The target is a PadR family transcriptional regulator from Bacillales.

Target sequence: MRSDILRGHLDSIILRLLREGDSYGYELSKTISRWTAGKFEIKEATLYAVFQRLEKKQLIDSYFGERTHGGKRKYYTITPLGRAYLHEMVNEWREVKEIVDTFLEGTDE

Starting binder sequence: NNLSLPERRMRILLRILELLDDELARLHRIEEEHEAHGHHGKIGGLTAEEVDERIFRAEQAAQAVAKAMDAVESQ

Predicted starting complex, target first:
Amino acid sequence: MRSDILRGHLDSIILRLLREGDSYGYELSKTISRWTAGKFEIKEATLYAVFQRLEKKQLIDSYFGERTHGGKRKYYTITPLGRAYLHEMVNEWREVKEIVDTFLEGTDE
Amino acid sequence: NNLSLPERRMRILLRILELLDDELARLHRIEEEHEAHGHHGKIGGLTAEEVDERIFRAEQAAQAVAKAMDAVESQ
Repeated sequence: MRSDILRGHLDSIILRLLREGDSYGYELSKTISRWTAGKFEIKEATLYAVFQRLEKKQLIDSYFGERTHGGKRKYYTITPLGRAYLHEMVNEWREVKEIVDTFLEGTDE
Repeated sequence: NNLSLPERRMRILLRILELLDDELARLHRIEEEHEAHGHHGKIGGLTAEEVDERIFRAEQAAQAVAKAMDAVESQ
């Protein structure tokens, strides 16, 4: 699968995952790979560009949590604005899917 | 075609991000081995405490790079 198509949906994907619970970069990277059965892979450090964008838009917040050996881990949490934004994006996706499916669904090669 | 100054800066930042991704992947493998083996001694030349500290530093660096990339895109 071409990863550049999915990059246009990363904001919604991250918000959707954070709706399930607060998380951190490495965990989100693993979850994306697992949920897509490895069809979509994104590296942890690349996700920080997504987090920066979402935080700037106030769609997520961050805080430091504990690590086992005294280090800190930055957790991300979805905000009420982020939940509203995600809701709108899901509705938009449903419309896009409906339109595209009108033309592409049922066409077999 | 010659790259503009913002384009050259973005290329450097993307390369740094790639290096940080490689380092984080290595450190997370060591972290998982420490968790599996009870956090004793050194794995990959690092104690469990040293791995946690290095992951924190690498994460901070990746965040700084992401912030710098955003600033370049705003120019």

All structures and changes in binding described here are a computational model's predictions, not measurements.

## Mutant 1: F56L

If F56L is made, binding to the target is likely to be comparable to that of the starting design. F56, in the binder's second helix, rests against target F64 and K72, which the smaller leucine only grazes. The aromatic contact thus seems dispensable, but with no gain the starting design remains the running best.

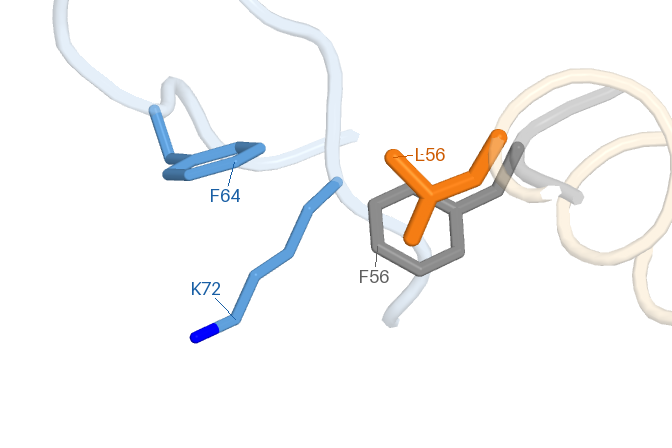
F56L beside target F64 and K72, with the old side chain in gray, the new one in orange and target residues in blue. Each close-up shows one of several predicted models, with close polar atoms joined by dashes; the text follows the consensus of the predictions, so the two can differ.

## Mutant 2: L24Q+Q60N

Computationally, the binder carrying L24Q+Q60N binds less favorably than the running best. In the first helix, glutamine keeps the packing of L24 against target E44 and adds a hydrogen bond to it. However, position 60 loses its faint contact with target F64, and binder D21 loses its hydrogen bond to target T46. The new bond evidently does not compensate, though either substitution could be responsible.

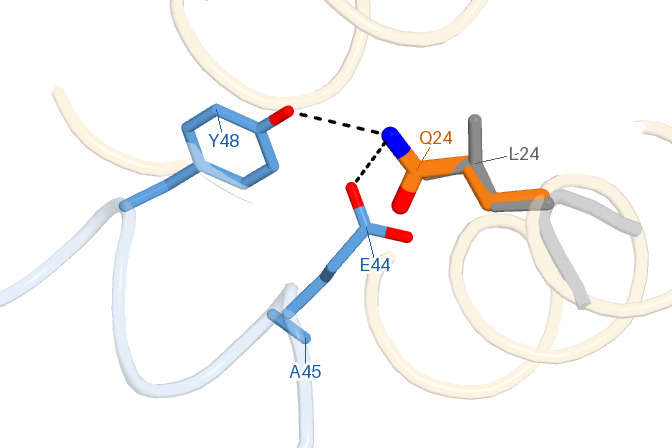
L24Q with target E44, A45 and Y48.

## Mutant 3: D21N

Versus the running best, the D21N variant is probably the stronger binder, and it is carried forward. Like aspartate, asparagine lies against target K43 and A45 and hydrogen bonds to the A45 backbone and to T46. Binder L17 also gains contact with T46. The amide may preserve this close fit while avoiding the cost of burying a charge near target E44.

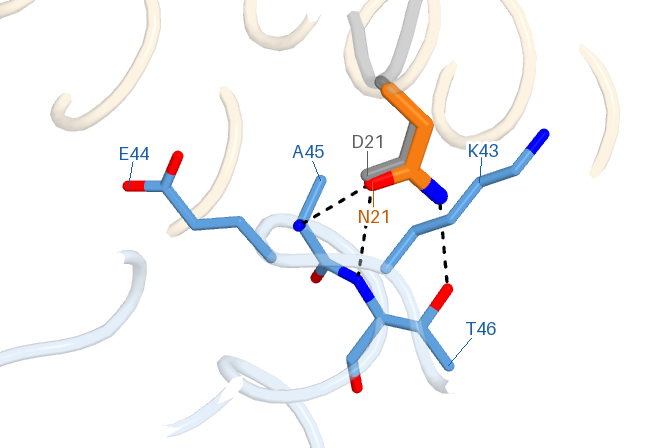
D21N with target K43, E44, A45 and T46.

## Mutant 4: K67H

With K67H, binding is likely to be about the same as for the running best. Histidine settles against target Q52, which the second-helix lysine hardly reaches. This extra contact appears to be worth little, and K67 is retained.

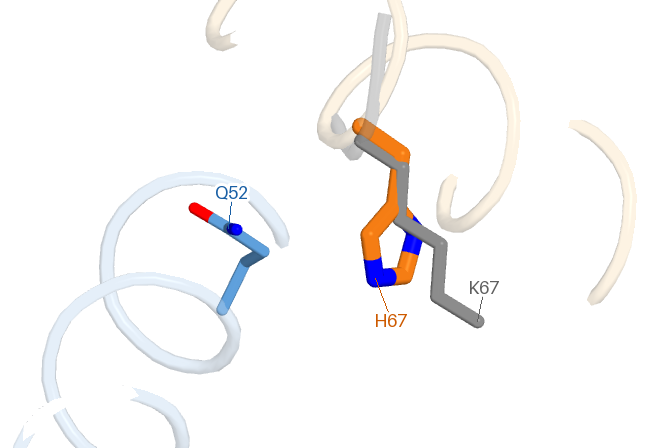
K67H beside target Q52.

## Mutant 5: H28R

The binder carrying H28R is computed to bind far less favorably than the running best, and no reliable complex emerges. H28, in the first helix, both leans on target Y26 and hydrogen bonds to E44. Arginine could in principle pair with E44, but is presumably too long to replace a compact ring serving both partners.

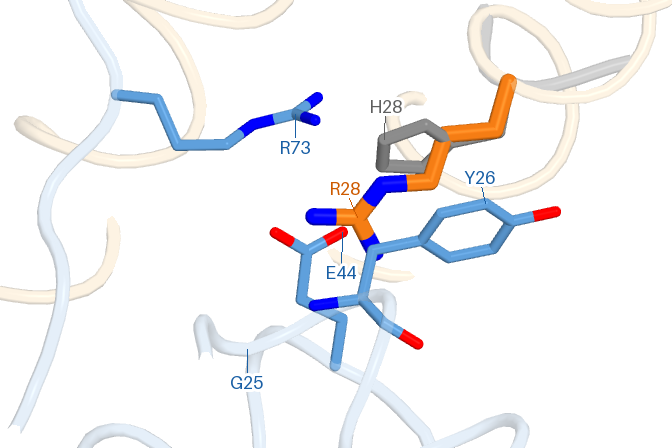
H28R laid onto the earlier design's pose, with target Y26, E44 and R73.

## Mutant 6: L24N

Against the running best, the L24N variant is probably a much weaker binder, with no dependable placement on the target. Asparagine is shorter and more polar than the leucine that covers target E44, and it favors helices less. Together with the earlier glutamine mutant, this suggests that position 24 needs nonpolar bulk despite its acidic neighbor.

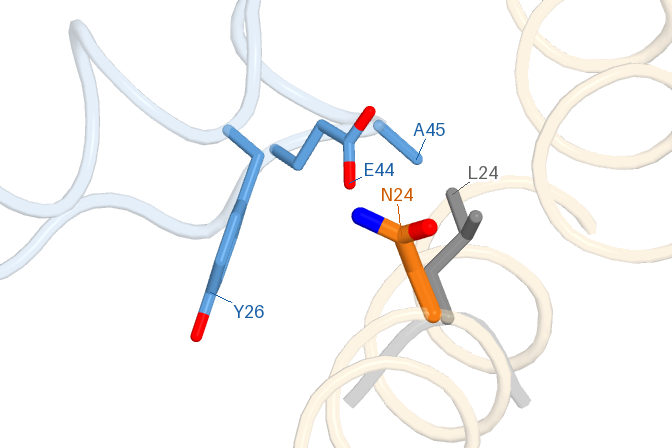
L24N laid onto the earlier design's pose, with target Y26, E44 and A45.

## Mutant 7: N21H+I55V

If N21H+I55V is made, binding is likely to be far poorer, and the model cannot place the binder with confidence. A histidine ring may not fit where N21 bonds to target A45 and T46. I55, in the second helix, only brushes target R67 and is the less obvious cause, but the two effects are not separated.

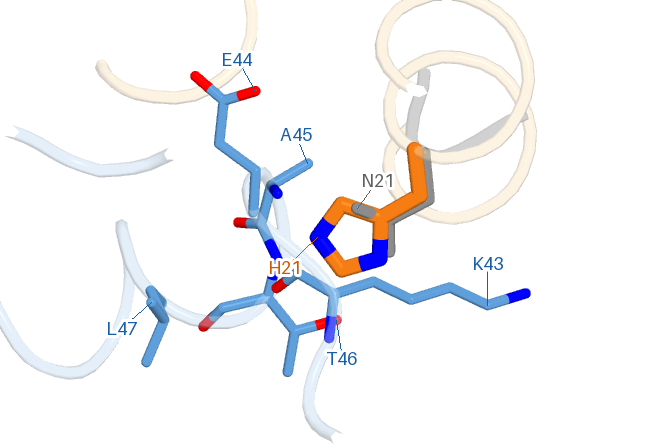
N21H laid onto the earlier design's pose, with target K43, E44, A45 and T46.

## Mutant 8: L17I

Computationally, the binder carrying L17I compares favorably with the running best and replaces it. Both side chains reach from the first helix to target A45 and T46. Elsewhere, binder I55 gains packing against target R67, while binder E49 loses it against H69. The branching of isoleucine may suit these small target residues, although the contacts do not clearly explain the gain.

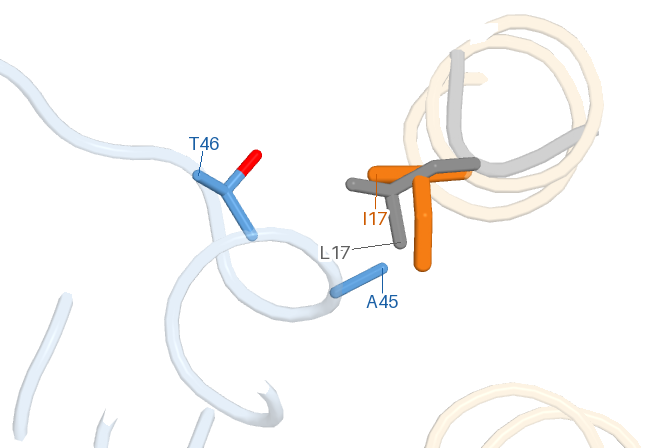
L17I with target A45 and T46.

## Mutant 9: L20N+E59K

Versus the running best, the L20N+E59K variant is probably far weaker, and its docking is uncertain. Binder E59 lies against target Y48 and near the like-charged E44, so lysine might seem attractive, but it would also bring a positive charge toward target R67. L20 has only a slight contact with target A45, yet asparagine there could unsettle the first helix. Neither explanation is tested alone.

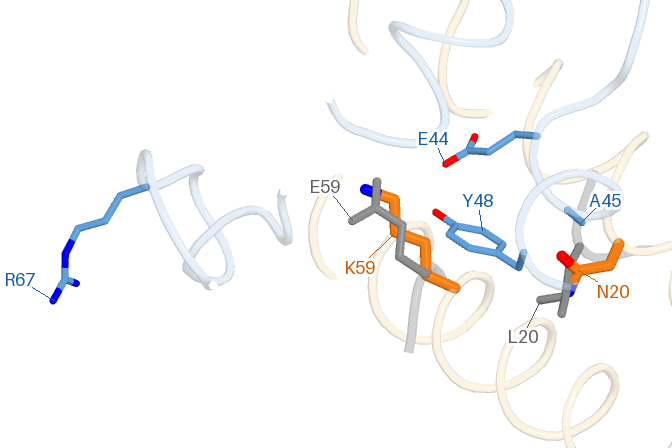
L20N+E59K with target E44, A45, Y48 and R67.

## Mutant 10: D52S

Making D52S is likely to leave binding much poorer. D52, in the second helix, forms a salt bridge with target R67. The short, neutral serine holds no lasting target contact, and the binder shifts, which suggests that this charge pair helps fix its position.

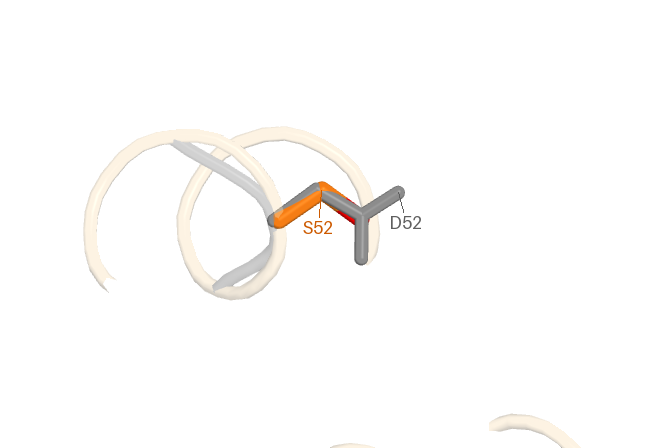
D52S, with the old binder laid onto the new pose and no target residue close enough to be drawn.

## Mutant 11: A66G

In the model, the binder carrying A66G binds less favorably than the running best. The alanine methyl group sits against target Y48, whereas glycine only skims Y48, A49 and Q52. Binder M69 picks up contact with target A49, apparently too little to offset the lost packing and glycine's tendency to loosen a helix.

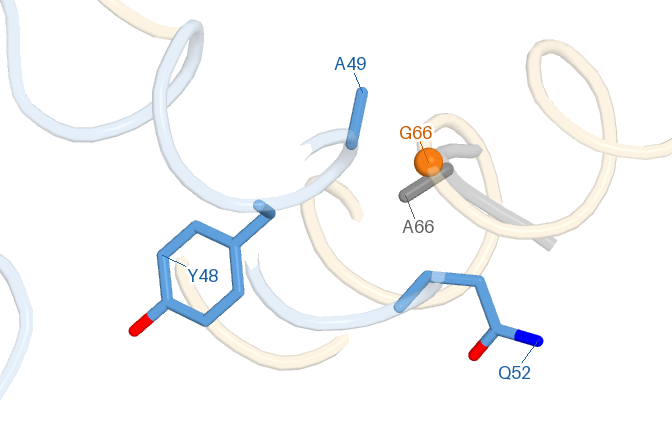
A66G with target Y48, A49 and Q52.

## Mutant 12: E31K+F56Y

Relative to the running best, the E31K+F56Y variant is probably much the weaker binder, and no convincing complex is found. E31, in the first helix, forms salt bridges with target R67 and R73, so lysine would turn attraction into repulsion. This is the likelier cause, since position 56 tolerates leucine, but harm from the tyrosine hydroxyl near target F64 and K72 cannot be excluded.

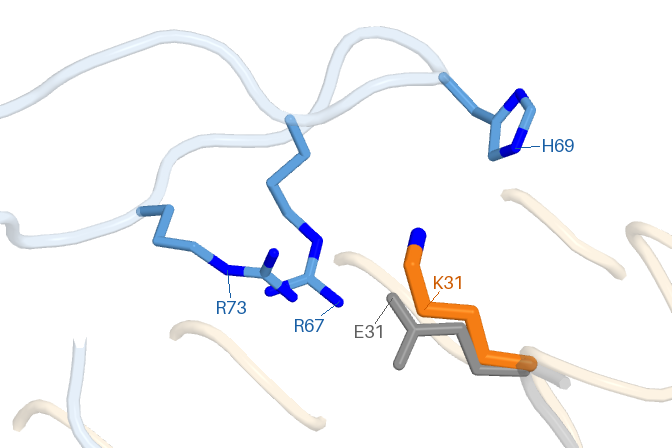
E31K laid onto the earlier design's pose, with target R67, H69 and R73.

## Mutant 13: N21L

If N21L is made, binding is likely to be far poorer. Leucine resembles asparagine in size, but its side chain cannot hydrogen bond to target A45 or T46. The binder adopts a different pose, with L21 against the hydrophobic target residues I13, I32, W35 and F40. The original site therefore seems to depend on a small polar group here.

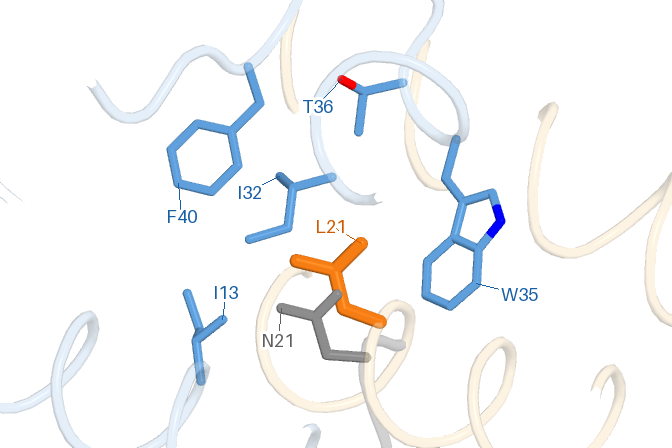
N21L, with the old binder laid onto the new pose, near target I13, I32, W35 and F40.

## Mutant 14: H28K+A66V

Computationally, the binder carrying H28K+A66V compares very unfavorably with the running best and has no well-defined pose. Lysine, like arginine before it, lacks the ring that H28 presents to target Y26 while bonding to E44. Valine may also crowd target Y48, so the loss cannot be assigned to one substitution.

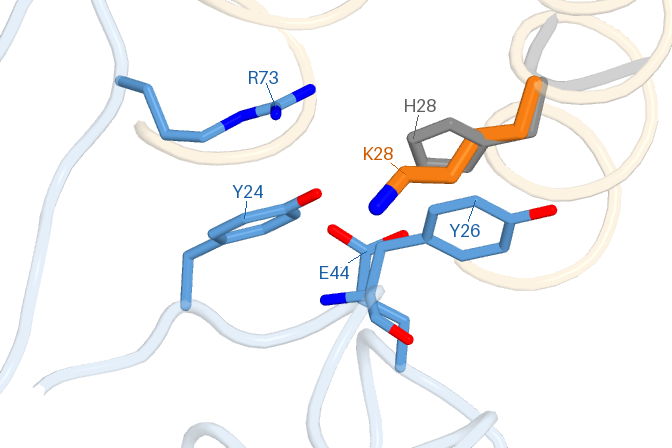
H28K laid onto the earlier design's pose, with target Y26, E44 and R73.

## Mutant 15: I16E+Q63D

Versus the running best, the I16E+Q63D variant is probably the stronger binder, and both substitutions are kept. In the second helix, D63 stays against target Y48 and turns the glutamine's hydrogen bond to K74 into a salt bridge. Target R73 exchanges binder E31 for E59 as its partner, while binder K67 comes near the like-charged K74. Position 16 makes no stable target contact before or after. The K74 salt bridge is a plausible source of the gain, but E16 may contribute indirectly.

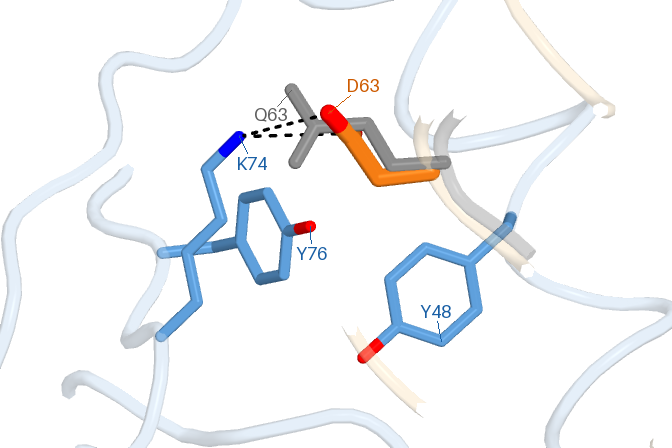
Q63D with target Y48, K74 and Y76.

## Mutant 16: I17W

With I17W, binding is likely to be much poorer, and the complex is no longer reliably modelled. Leucine and isoleucine both fit against target A45 and T46. The far larger indole ring presumably finds no room there.

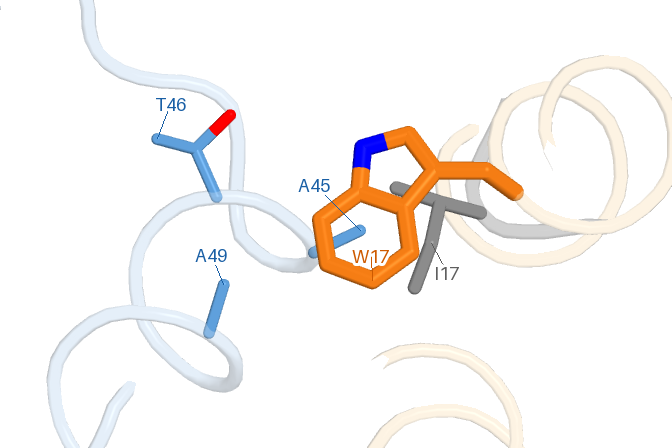
I17W with target A45, T46 and A49.

## Mutant 17: A62Y

The binder carrying A62Y is computed to bind far less favorably than the running best, with no trustworthy pose. A62, in the second helix, nestles against target A45 and Y48. Tyrosine probably overfills this space and holds the helix away from the target.

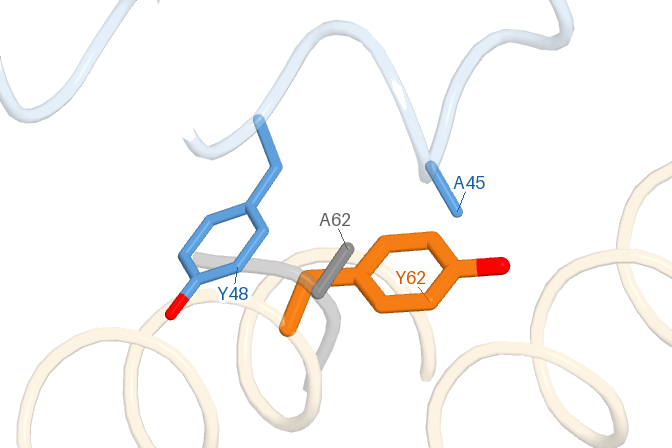
A62Y with target A45 and Y48.

## Mutant 18: A62V+A66P

Compared with the running best, the A62V+A66P variant is probably a far weaker binder. V62 still meets target A45 and Y48, but P66 contacts A49 in place of Y48. Binder D70 loses its packing against target Q52, target R73 returns from binder E59 to E31, and binder E32 gains a salt bridge with target K30. Proline may distort the second helix, though crowding by valine could also contribute.

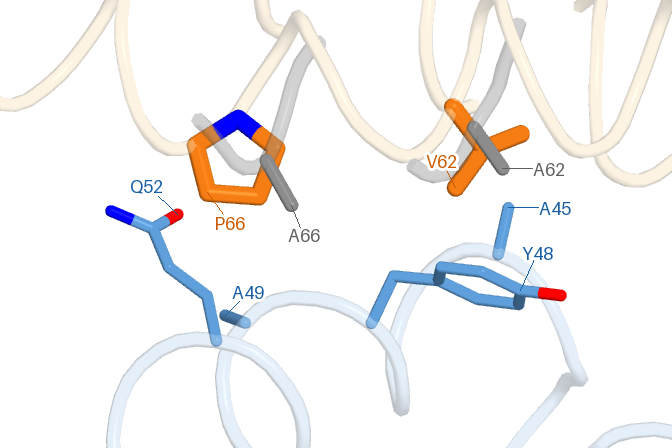
A62V+A66P with target A45, Y48, A49 and Q52.

## What the predictions favor

The best design overall carries I16E+L17I+D21N+Q63D. It is predicted to bind far better than the starting design, with a confidently modelled interface.

Final binder sequence: NNLSLPERRMRILLREIELLNDELARLHRIEEEHEAHGHHGKIGGLTAEEVDERIFRAEQAADAVAKAMDAVESQ

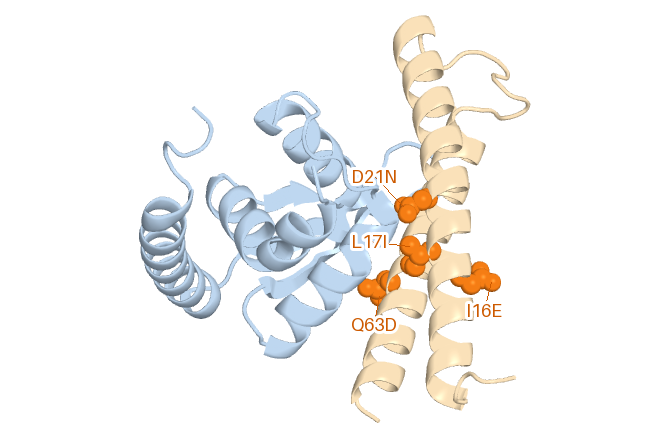
The final complex, with the target in pale blue, the binder in pale orange and side chains that differ from the start as orange spheres.

Around target K43 to Y48, the predictions favor a close fit. The binder's first helix does best with isoleucine at 17, asparagine at 21 for hydrogen bonds to target T46 and the E44 and A45 backbone, leucine at 24, and histidine at 28 to engage target Y26 and E44. In the second helix, alanines at 62 and 66 suit the surface of target Y48.

The target's basic residues appear to call for acidic partners. Binder E31 and D52 pair with target R67, E59 with R73, D63 with K74 and D70 with K56, although only D52 is tested by a single substitution. Binder positions 56 and 67 seem more forgiving.

The predictions disfavor large aromatics at binder positions 17 and 62, leucine at 21, polar amides at 24, long basic side chains at 28, serine at 52 and glycine at 66. On the weaker evidence of paired substitutions, they also argue against histidine at 21, proline at 66 and charge reversal at 31 or 59.